Q: The target is the molybdopterin synthase sulfur carrier subunit from Leeuwenhoekiella aequorea.

Target sequence: MTITLKYFGQLAEVFETSEETRDLENINVTDLIKEISSGYDLDHIPYQIAVNQRIIDCNEQVNLNDGDTLALLPPFAGG

Starting nanobody binder, numbered sequentially: QVQLVESGGGLVQAGGSLRLSCAASGYTDGIELMGWFRQAPGKEREGVAAMIIADEEPLYADSVKGRFTISRDKGKNTVYLQMDSLKPEDTATYYCAADQGLGPSKYWDHWGQGTQVTVSS

Predicted starting complex, target first:
């Protein structure tokens, strides 16, 4: 399945792009974040995740489907 | 320097409507997000609505989805918050904010002075 990733703020600088696509199989948001953060130190960069324009909770398990968009946003809820 | 100026706050009865405006001026190149936060006394500041400027995509907190609408005037770097079906729990100081992509400790790096919204029962 094909997932679109969008990066904002400091994450766009870290990944040196604002958007990319990845071909993946049977993945949830948590596992995708672990995969894309491999080789980068994101522990010091706060962000929130939106799936298809919906901001999701950090503890929410969300399975991704073909054509989904995942946005890594600056913290919106203040902190 | 970016300057954000809010307007449109006031006192309104429950069920009423208000429209907030936020005009951005100065060195606005590179703004990626513009949006609205609010803070009630004794509570933490929370995000209400934001717009991804490049895509003009709205984002909403669950508490206001379906009642509030964010929109943008493309020619003026102005965003609006239409607030309908207002409730007493919407009472807060509303702040406009912009994110120009500075580091993590400086996300939402520009803020207005705030405008008071009071919803009476």
């Amino acid at each position: 399945m094909t997932i679109t990733l969008k990066y904002f703020g400091q994450l766009a600088e870290v990944f040196e792009t604002s958007e990319e696509t990845r071909d993946l199989e049977n993945i949830n948001v948590t596992d995708l974040i672990k995969e894309i953060s491999s080789g980068y130190d994101l522990d010091h960069i706060p962000y929130q995740i939106a799936v298809n324009q919906r901001i999701i909770d950090c503890n929410e398990q969300v399975n991704l489907n073909d054509g989904d968009t995942l946005a890594l946003l600056p913290p919106f809820a203040g902190g | 320097q970016v300057q954000l100026v809010e307007s449109g706050g006031g006192l309104v009865q429950a069920g009423g409507s208000l429209r907030l405006s936020c005009a951005a001026s100065g060195y606005t190149d590179g703004i990626e997000l513009m949006g609205w936060f609010r803070q009630a006394p004794g509570k933490e500041r929370e995000g209400v609505a934001a717009m991804i400027i490049a895509d003009e995509e709205p984002l909403y907190a669950d508490s206001v989805k379906g009642r509030f609408t964010i929109s943008r005037d493309k020619g003026k770097n102005t965003v609006y918050l239409q607030m309908d079906s207002l409730k007493p729990e919407d009472t807060a100081t509303y702040y406009c904010a912009a994110d120009q992509g500075l580091g993590p400790s400086k996300y939402w790096d520009h803020w207005g002075q705030g405008t008071q919204v009071t919803v009476s029962s």

A: Every structure here is modeled, so each effect on binding is a prediction rather than a measurement.

Q: The first variant changes A to E at position 54, in the binder's CDR2. The starting design has no reliable docked position, so the alanine's contacts are unknown. True or false: this would favor binding.

A: False; predicted binding is about the same. The glutamate finds no lasting partner on the target, and the starting sequence remains the working design.

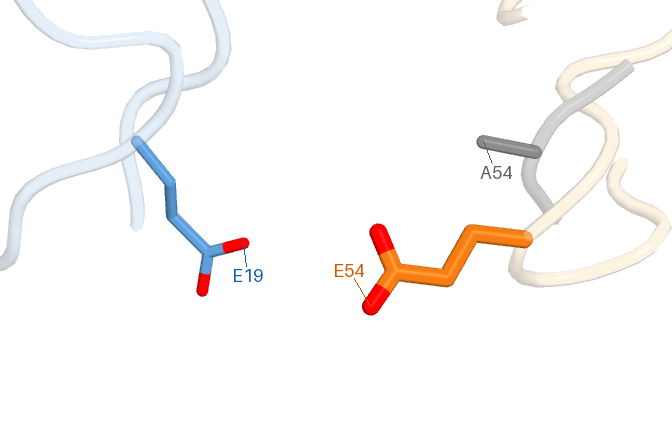
A to E at binder position 54 near target E19, with the old side chain gray, the new one orange and target residues blue. Here and below, any dashes link polar atoms that lie close in one sampled model; the text counts only contacts that most of the models share.

Q: I'm worried that L to R at position 59, another CDR2 residue with unknown contacts, might wreck binding. Should I be?

A: Yes, binding is predicted to worsen. The binder still has no dependable placement, so contacts can't explain the drop. The leucine stays.

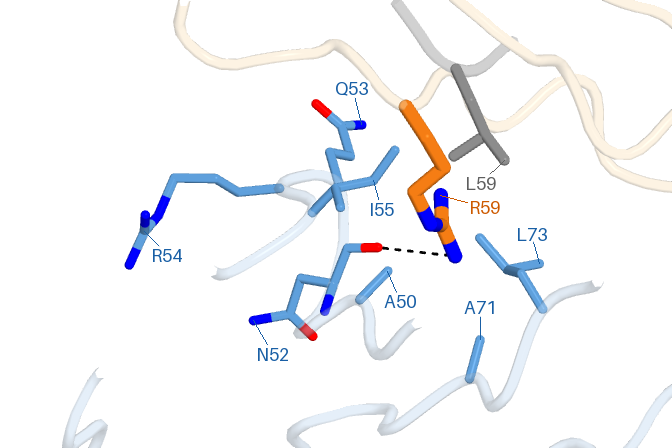
L to R at binder position 59, with target residues including A50, Q53, I55 and L73.

Q: Describe the change in predicted affinity from P to R at position 104, a CDR3 residue whose contacts are also unknown.

A: Predicted affinity rises sharply, and this becomes the working design. The binder now docks in a defined way, yet the arginine makes no consistent contact. Removing proline may let the loop adopt a more suitable shape, but that is an inference.

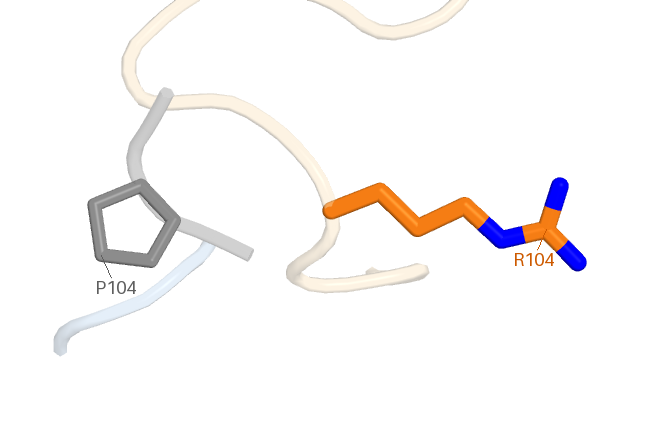
P to R at binder position 104, with the old binder overlaid on the new pose and no target residue close enough to draw.

Q: In CDR2, D55 forms a salt bridge with target K6. True or false: D to I at position 55 changes binding very little.

A: False; predicted binding deteriorates, so the aspartate stays. Isoleucine only grazes K6, and binder E57 loses its own bridge to that lysine. Binder K106 gains a hydrogen bond to the backbone of target H44, but this apparently can't make up for the lost charge pairing.

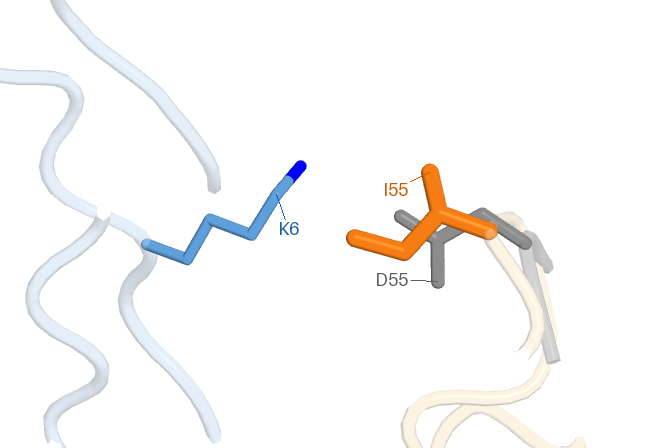
D to I at binder position 55, beside target K6.

Q: Binder A54 has no regular contact in the working design. What happens if we go with A to R at position 54?

A: Predicted binding improves, and the change is kept. The arginine forms a salt bridge with target E19, which likely outweighs its closeness to the positive target K6. The glutamate tried earlier could not have paired with E19, though it was tested in a design that wasn't reliably docked.

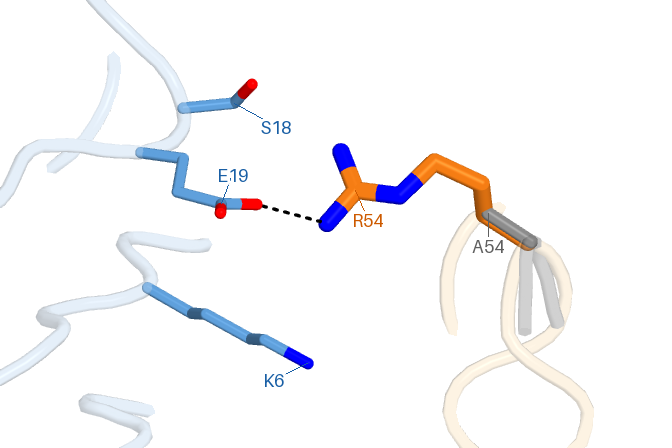
A to R at binder position 54, with target K6, S18 and E19.

Q: Binder E57, in CDR2, bridges to target K6 and rests against Q53. Binder K106, in CDR3, hydrogen-bonds to the backbone of target H44 and lies against P46. Should E to T at position 57 with K to P at position 106 be avoided?

A: No, the pair boosts predicted binding, and both carry forward. The threonine just brushes target K6, N52 and Q53, while the proline sits against target Q10 and P46. Binder D99 also settles against target P74. Proline may stiffen CDR3 in a useful shape, but neither change can be credited separately.

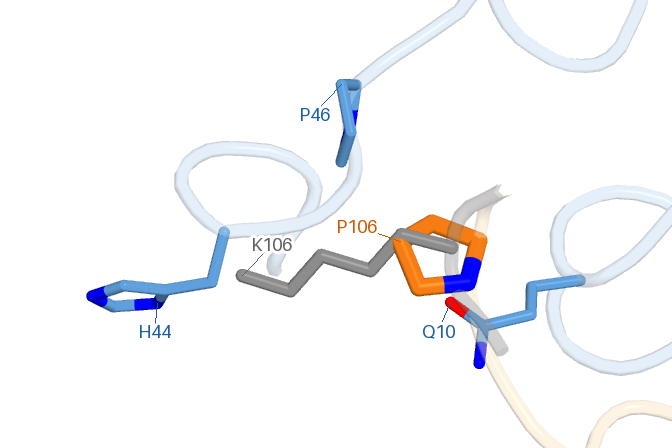
K to P at binder position 106, with target Q10, H44 and P46.

Q: Binder A50, in CDR2, lightly touches target F76, and binder P106 lies against target Q10 and P46. True or false: A to R at position 50 with P to V at position 106 would favor binding.

A: False; the pair is predicted to disfavor binding strongly and is dropped. The binder no longer docks reliably. A long, charged side chain may fit poorly beside F76, or the loop may need its proline; this variant can't distinguish the two.

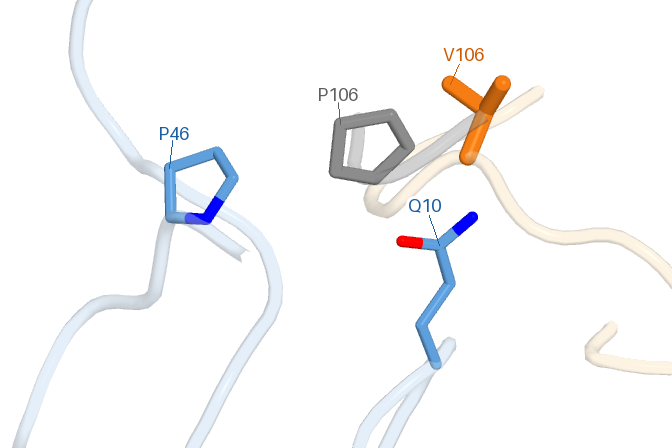
P to V at binder position 106, overlaid on the earlier design's pose, with target Q10 and P46.

Q: I'm worried about A to W at position 50 by itself, again replacing the alanine that grazes target F76. Should I be?

A: Yes, binding is predicted to worsen greatly, so alanine stays. Tryptophan does press against target I55 and F76, and some packing appears elsewhere. However, binder G47 loses its backbone hydrogen bond with F76, and binder P106 leaves target Q10. The large ring probably keeps the chains from seating properly.

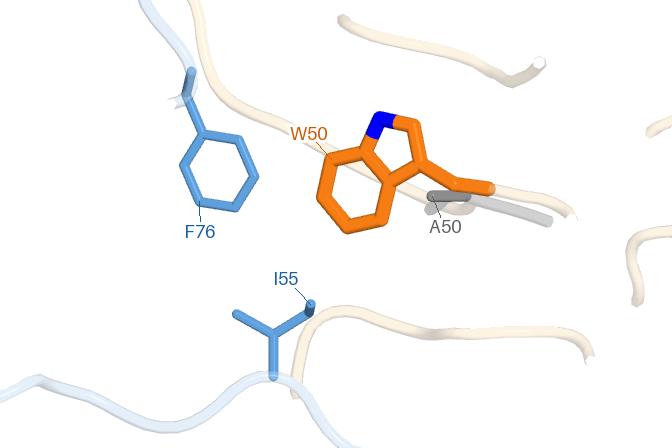
A to W at binder position 50, with target I55 and F76.

Q: Binder L59 nestles among target A50, Q53, I55 and L73. Describe the effect on predicted affinity of L to D at position 59.

A: Predicted affinity falls steeply, and the binder loses its defined placement. This patch is mostly nonpolar, so burying a charge there is likely costly, which would also fit the earlier arginine result. Leucine is retained.

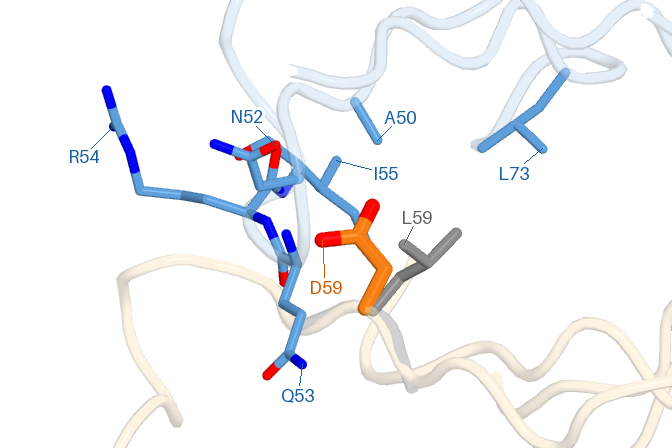
L to D at binder position 59, overlaid on the earlier design's pose, with target residues including A50, Q53, I55 and L73.

Q: L102, in CDR3, has no persistent contact with the target. True or false: L to I at position 102 changes binding very little.

A: True, according to the prediction. Isoleucine doesn't engage the target either, although binder Y107 picks up contact with target P46. A similar side chain away from the interface would be expected to matter little. The working design is unchanged.

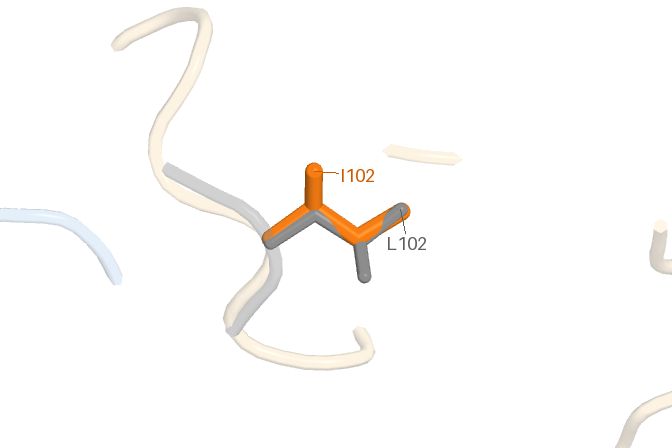
L to I at binder position 102, with no target residue near enough to show.

Q: Its neighbor G103 skims target Q10. What happens with G to P at position 103?

A: Predicted binding gets weaker, so glycine stays. The proline only grazes target E13. Binder Y107 gains target P46 but loses G79, and binder D99 comes away from target P74. Proline's restricted backbone may be bending CDR3 out of position.

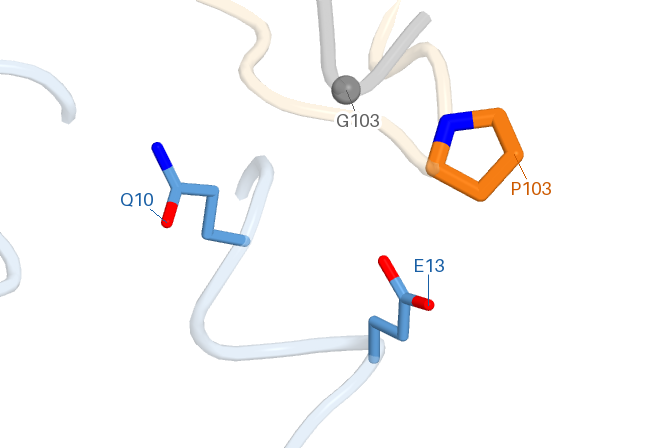
G to P at binder position 103, with target Q10 and E13.

Q: Binder D55 still has its salt bridge to target K6. Should D to G at position 55 be avoided?

A: Yes, predicted binding drops a long way, and the change is discarded. Glycine makes no sustained contact, so the bridge is gone. Added backbone flexibility could also contribute.

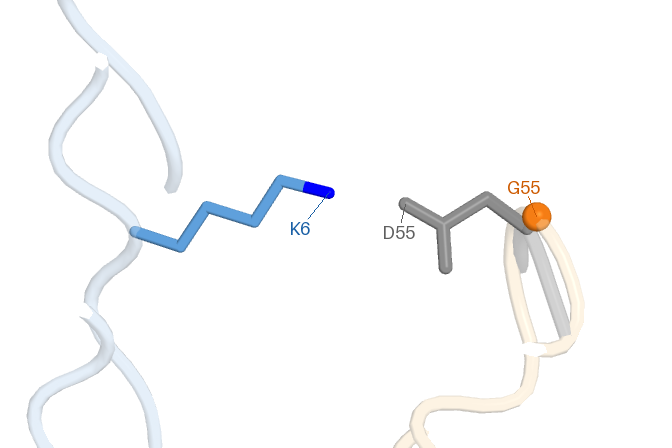
D to G at binder position 55, beside target K6.

Q: True or false: D to A at position 55, replacing that same partner of target K6, would favor binding.

A: False; it is predicted to disfavor binding heavily. Alanine scarcely reaches K6, and binder Y107 loses contact with target G79. Isoleucine, glycine and alanine differ in size and flexibility but all lack the negative charge, so the salt bridge is the likeliest reason to keep aspartate.

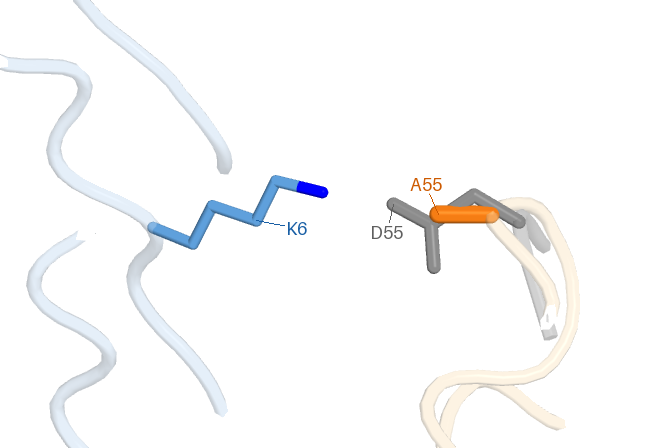
D to A at binder position 55, beside target K6.

Q: In CDR3, Y107 lies against target P75, G78 and G79. I'm worried Y to K at position 107 might wreck binding. Should I be?

A: No, it seems to leave predicted binding alone. Lysine makes only glancing contact with target P74, P75 and G79, which suggests the ring's packing against the target's tail isn't essential. The working design keeps tyrosine.

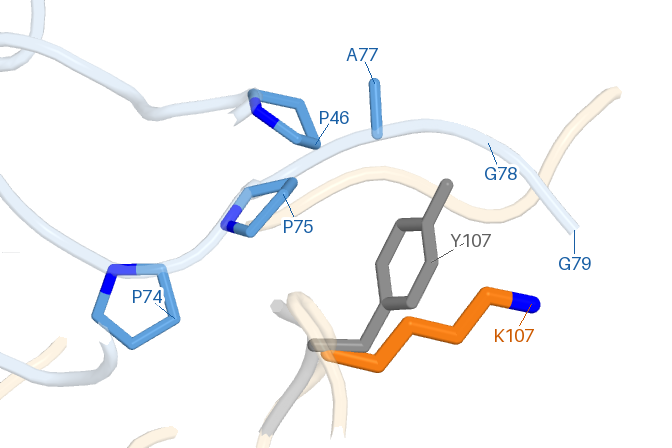
Y to K at binder position 107, with target P46, P74, P75 and A77 through G79.

Q: Describe the change in predicted affinity from G to L at position 103, where the glycine just skims target Q10.

A: Predicted affinity holds steady, and the change isn't adopted. Leucine rests against target G9, Q10 and E13, and binder R45 gains a hydrogen bond to the backbone of target G78, while binder P106 loses Q10. These shifts may cancel. Since a bulky residue is tolerated, proline's trouble here probably came from its backbone.

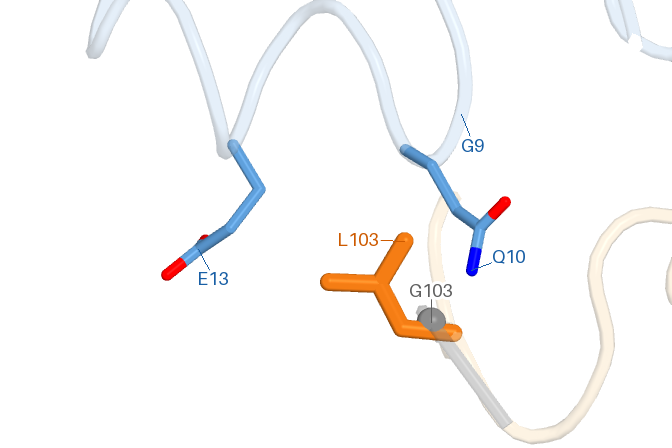
G to L at binder position 103, with target G9, Q10 and E13.

Q: In CDR2, P58 sits against target Q53. True or false: P to Q at position 58 changes binding very little.

A: False; predicted binding deteriorates, and proline stays. The glutamine hardly meets Q53. Farther away, binder G47 and W108 lose hydrogen bonds to the backbone of target F76 and P75, respectively, and binder Y107 leaves target G79. The proline may help hold the whole binding face in register.

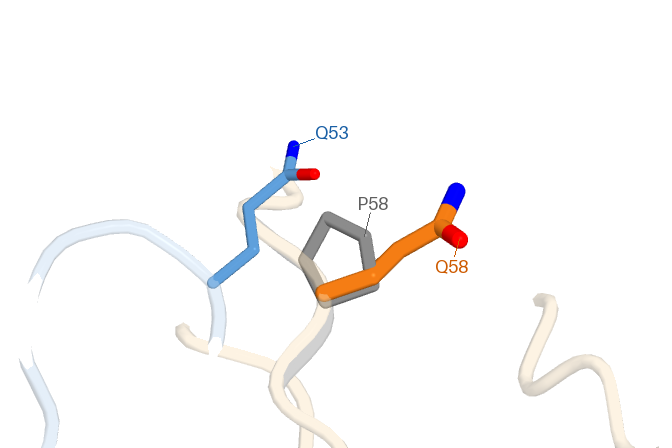
P to Q at binder position 58, beside target Q53.

Q: What happens if we combine P to D at position 58 with R to S at position 104? The proline rests on target Q53, and the arginine brushes target Q10.

A: Predicted binding gets much weaker, and neither is kept. The aspartate makes a backbone hydrogen bond to Q53 and the serine still brushes Q10, but binder G47 loses its bond to target F76. That bond also vanished with glutamine at 58, pointing to the missing proline, though losing the arginine may contribute too.

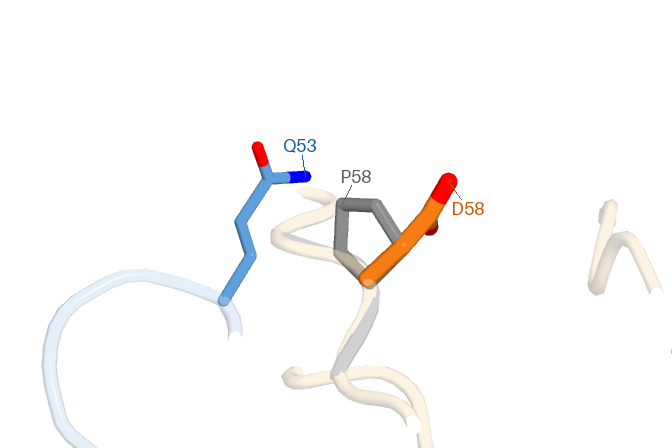
P to D at binder position 58, beside target Q53.

Q: Should D to F at position 29, D to F at position 99 and L to I at position 102, made together, be avoided? Binder D29 in CDR1 and L102 in CDR3 have no regular contacts, while D99 in CDR3 lies against target P74.

A: No, together they boost predicted binding, and all are kept. Binder F29 and I102 stay clear of the target, but F99 fits against target F8, G9 and P74. Binder E32 gains a hydrogen bond to the backbone of target G9.

Binder R54 shifts onto target F8, leaving both K6 and its bridge with E19. Binder D55 now sits near the like-charged E19, and binder P106 loses target Q10. An aromatic ring plausibly suits the nonpolar F8 and P74 better than aspartate, but no variant isolates that change; only the isoleucine was tried alone, and it was neutral.

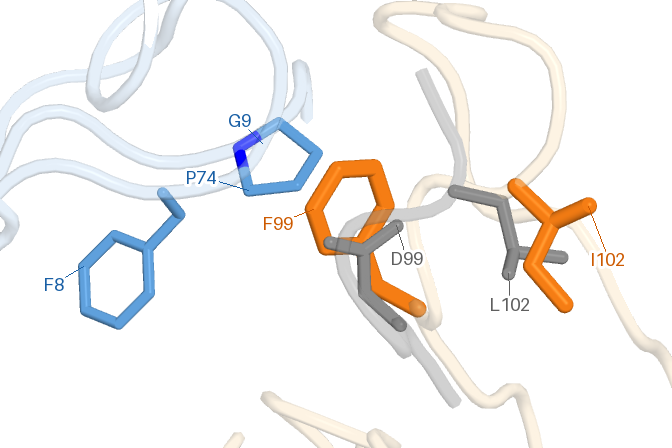
D to F at binder position 99 and L to I at 102, with target F8, G9 and P74.

Q: Which design comes out best overall?

A: That last variant, which is predicted to bind far better than the start and has a confidently modeled interface. It carries F29, R54, T57, F99, I102, R104 and P106.

Its sequence: QVQLVESGGGLVQAGGSLRLSCAASGYTFGIELMGWFRQAPGKEREGVAAMIIRDETPLYADSVKGRFTISRDKGKNTVYLQMDSLKPEDTATYYCAAFQGIGRSPYWDHWGQGTQVTVSS

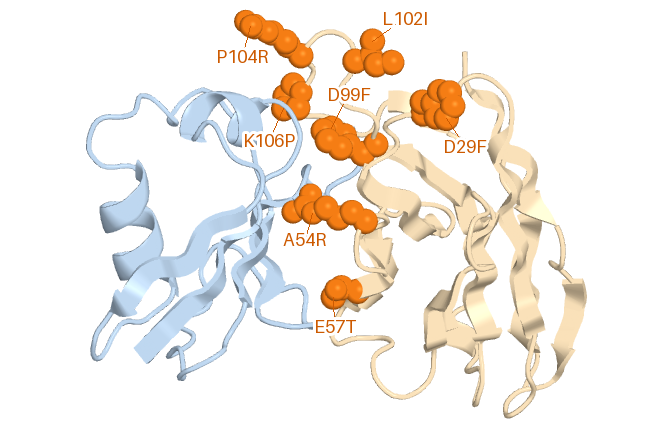
The whole final complex, with the target pale blue, the binder pale orange and side chains that differ from the start as orange spheres.

Q: What does this target want from a binder?

A: The predictions favor nonpolar side chains over its nonpolar surface. Binder L59 covers target A50, I55 and L73, and binder L33, I52 and F99 gather around target F8. Binder F37, a small A50 and W108 meet target F76.

Backbone hydrogen bonds appear to set the alignment: binder G47 with target F76, binder Y60 with target Q53 and I55, and binder W108 with target P74 and P75. Proline is favored at binder position 58, and at 106 it arrived as part of a beneficial pair.

Among charges, the clearest predicted preference is for binder D55 opposite target K6. Arginine is favored at binder positions 54 and 104; in the final model, the former lies against target F8 and hydrogen-bonds to the backbone of S18, and the latter bridges to target E13. Binder D62 also pairs with the target's R54.

Binder positions 102 and 107 look tolerant, and 103 accepts leucine. The predictions argue against bulk at binder position 50, charge at 59, an uncharged residue at 55, replacing proline at 58 and introducing it at 103.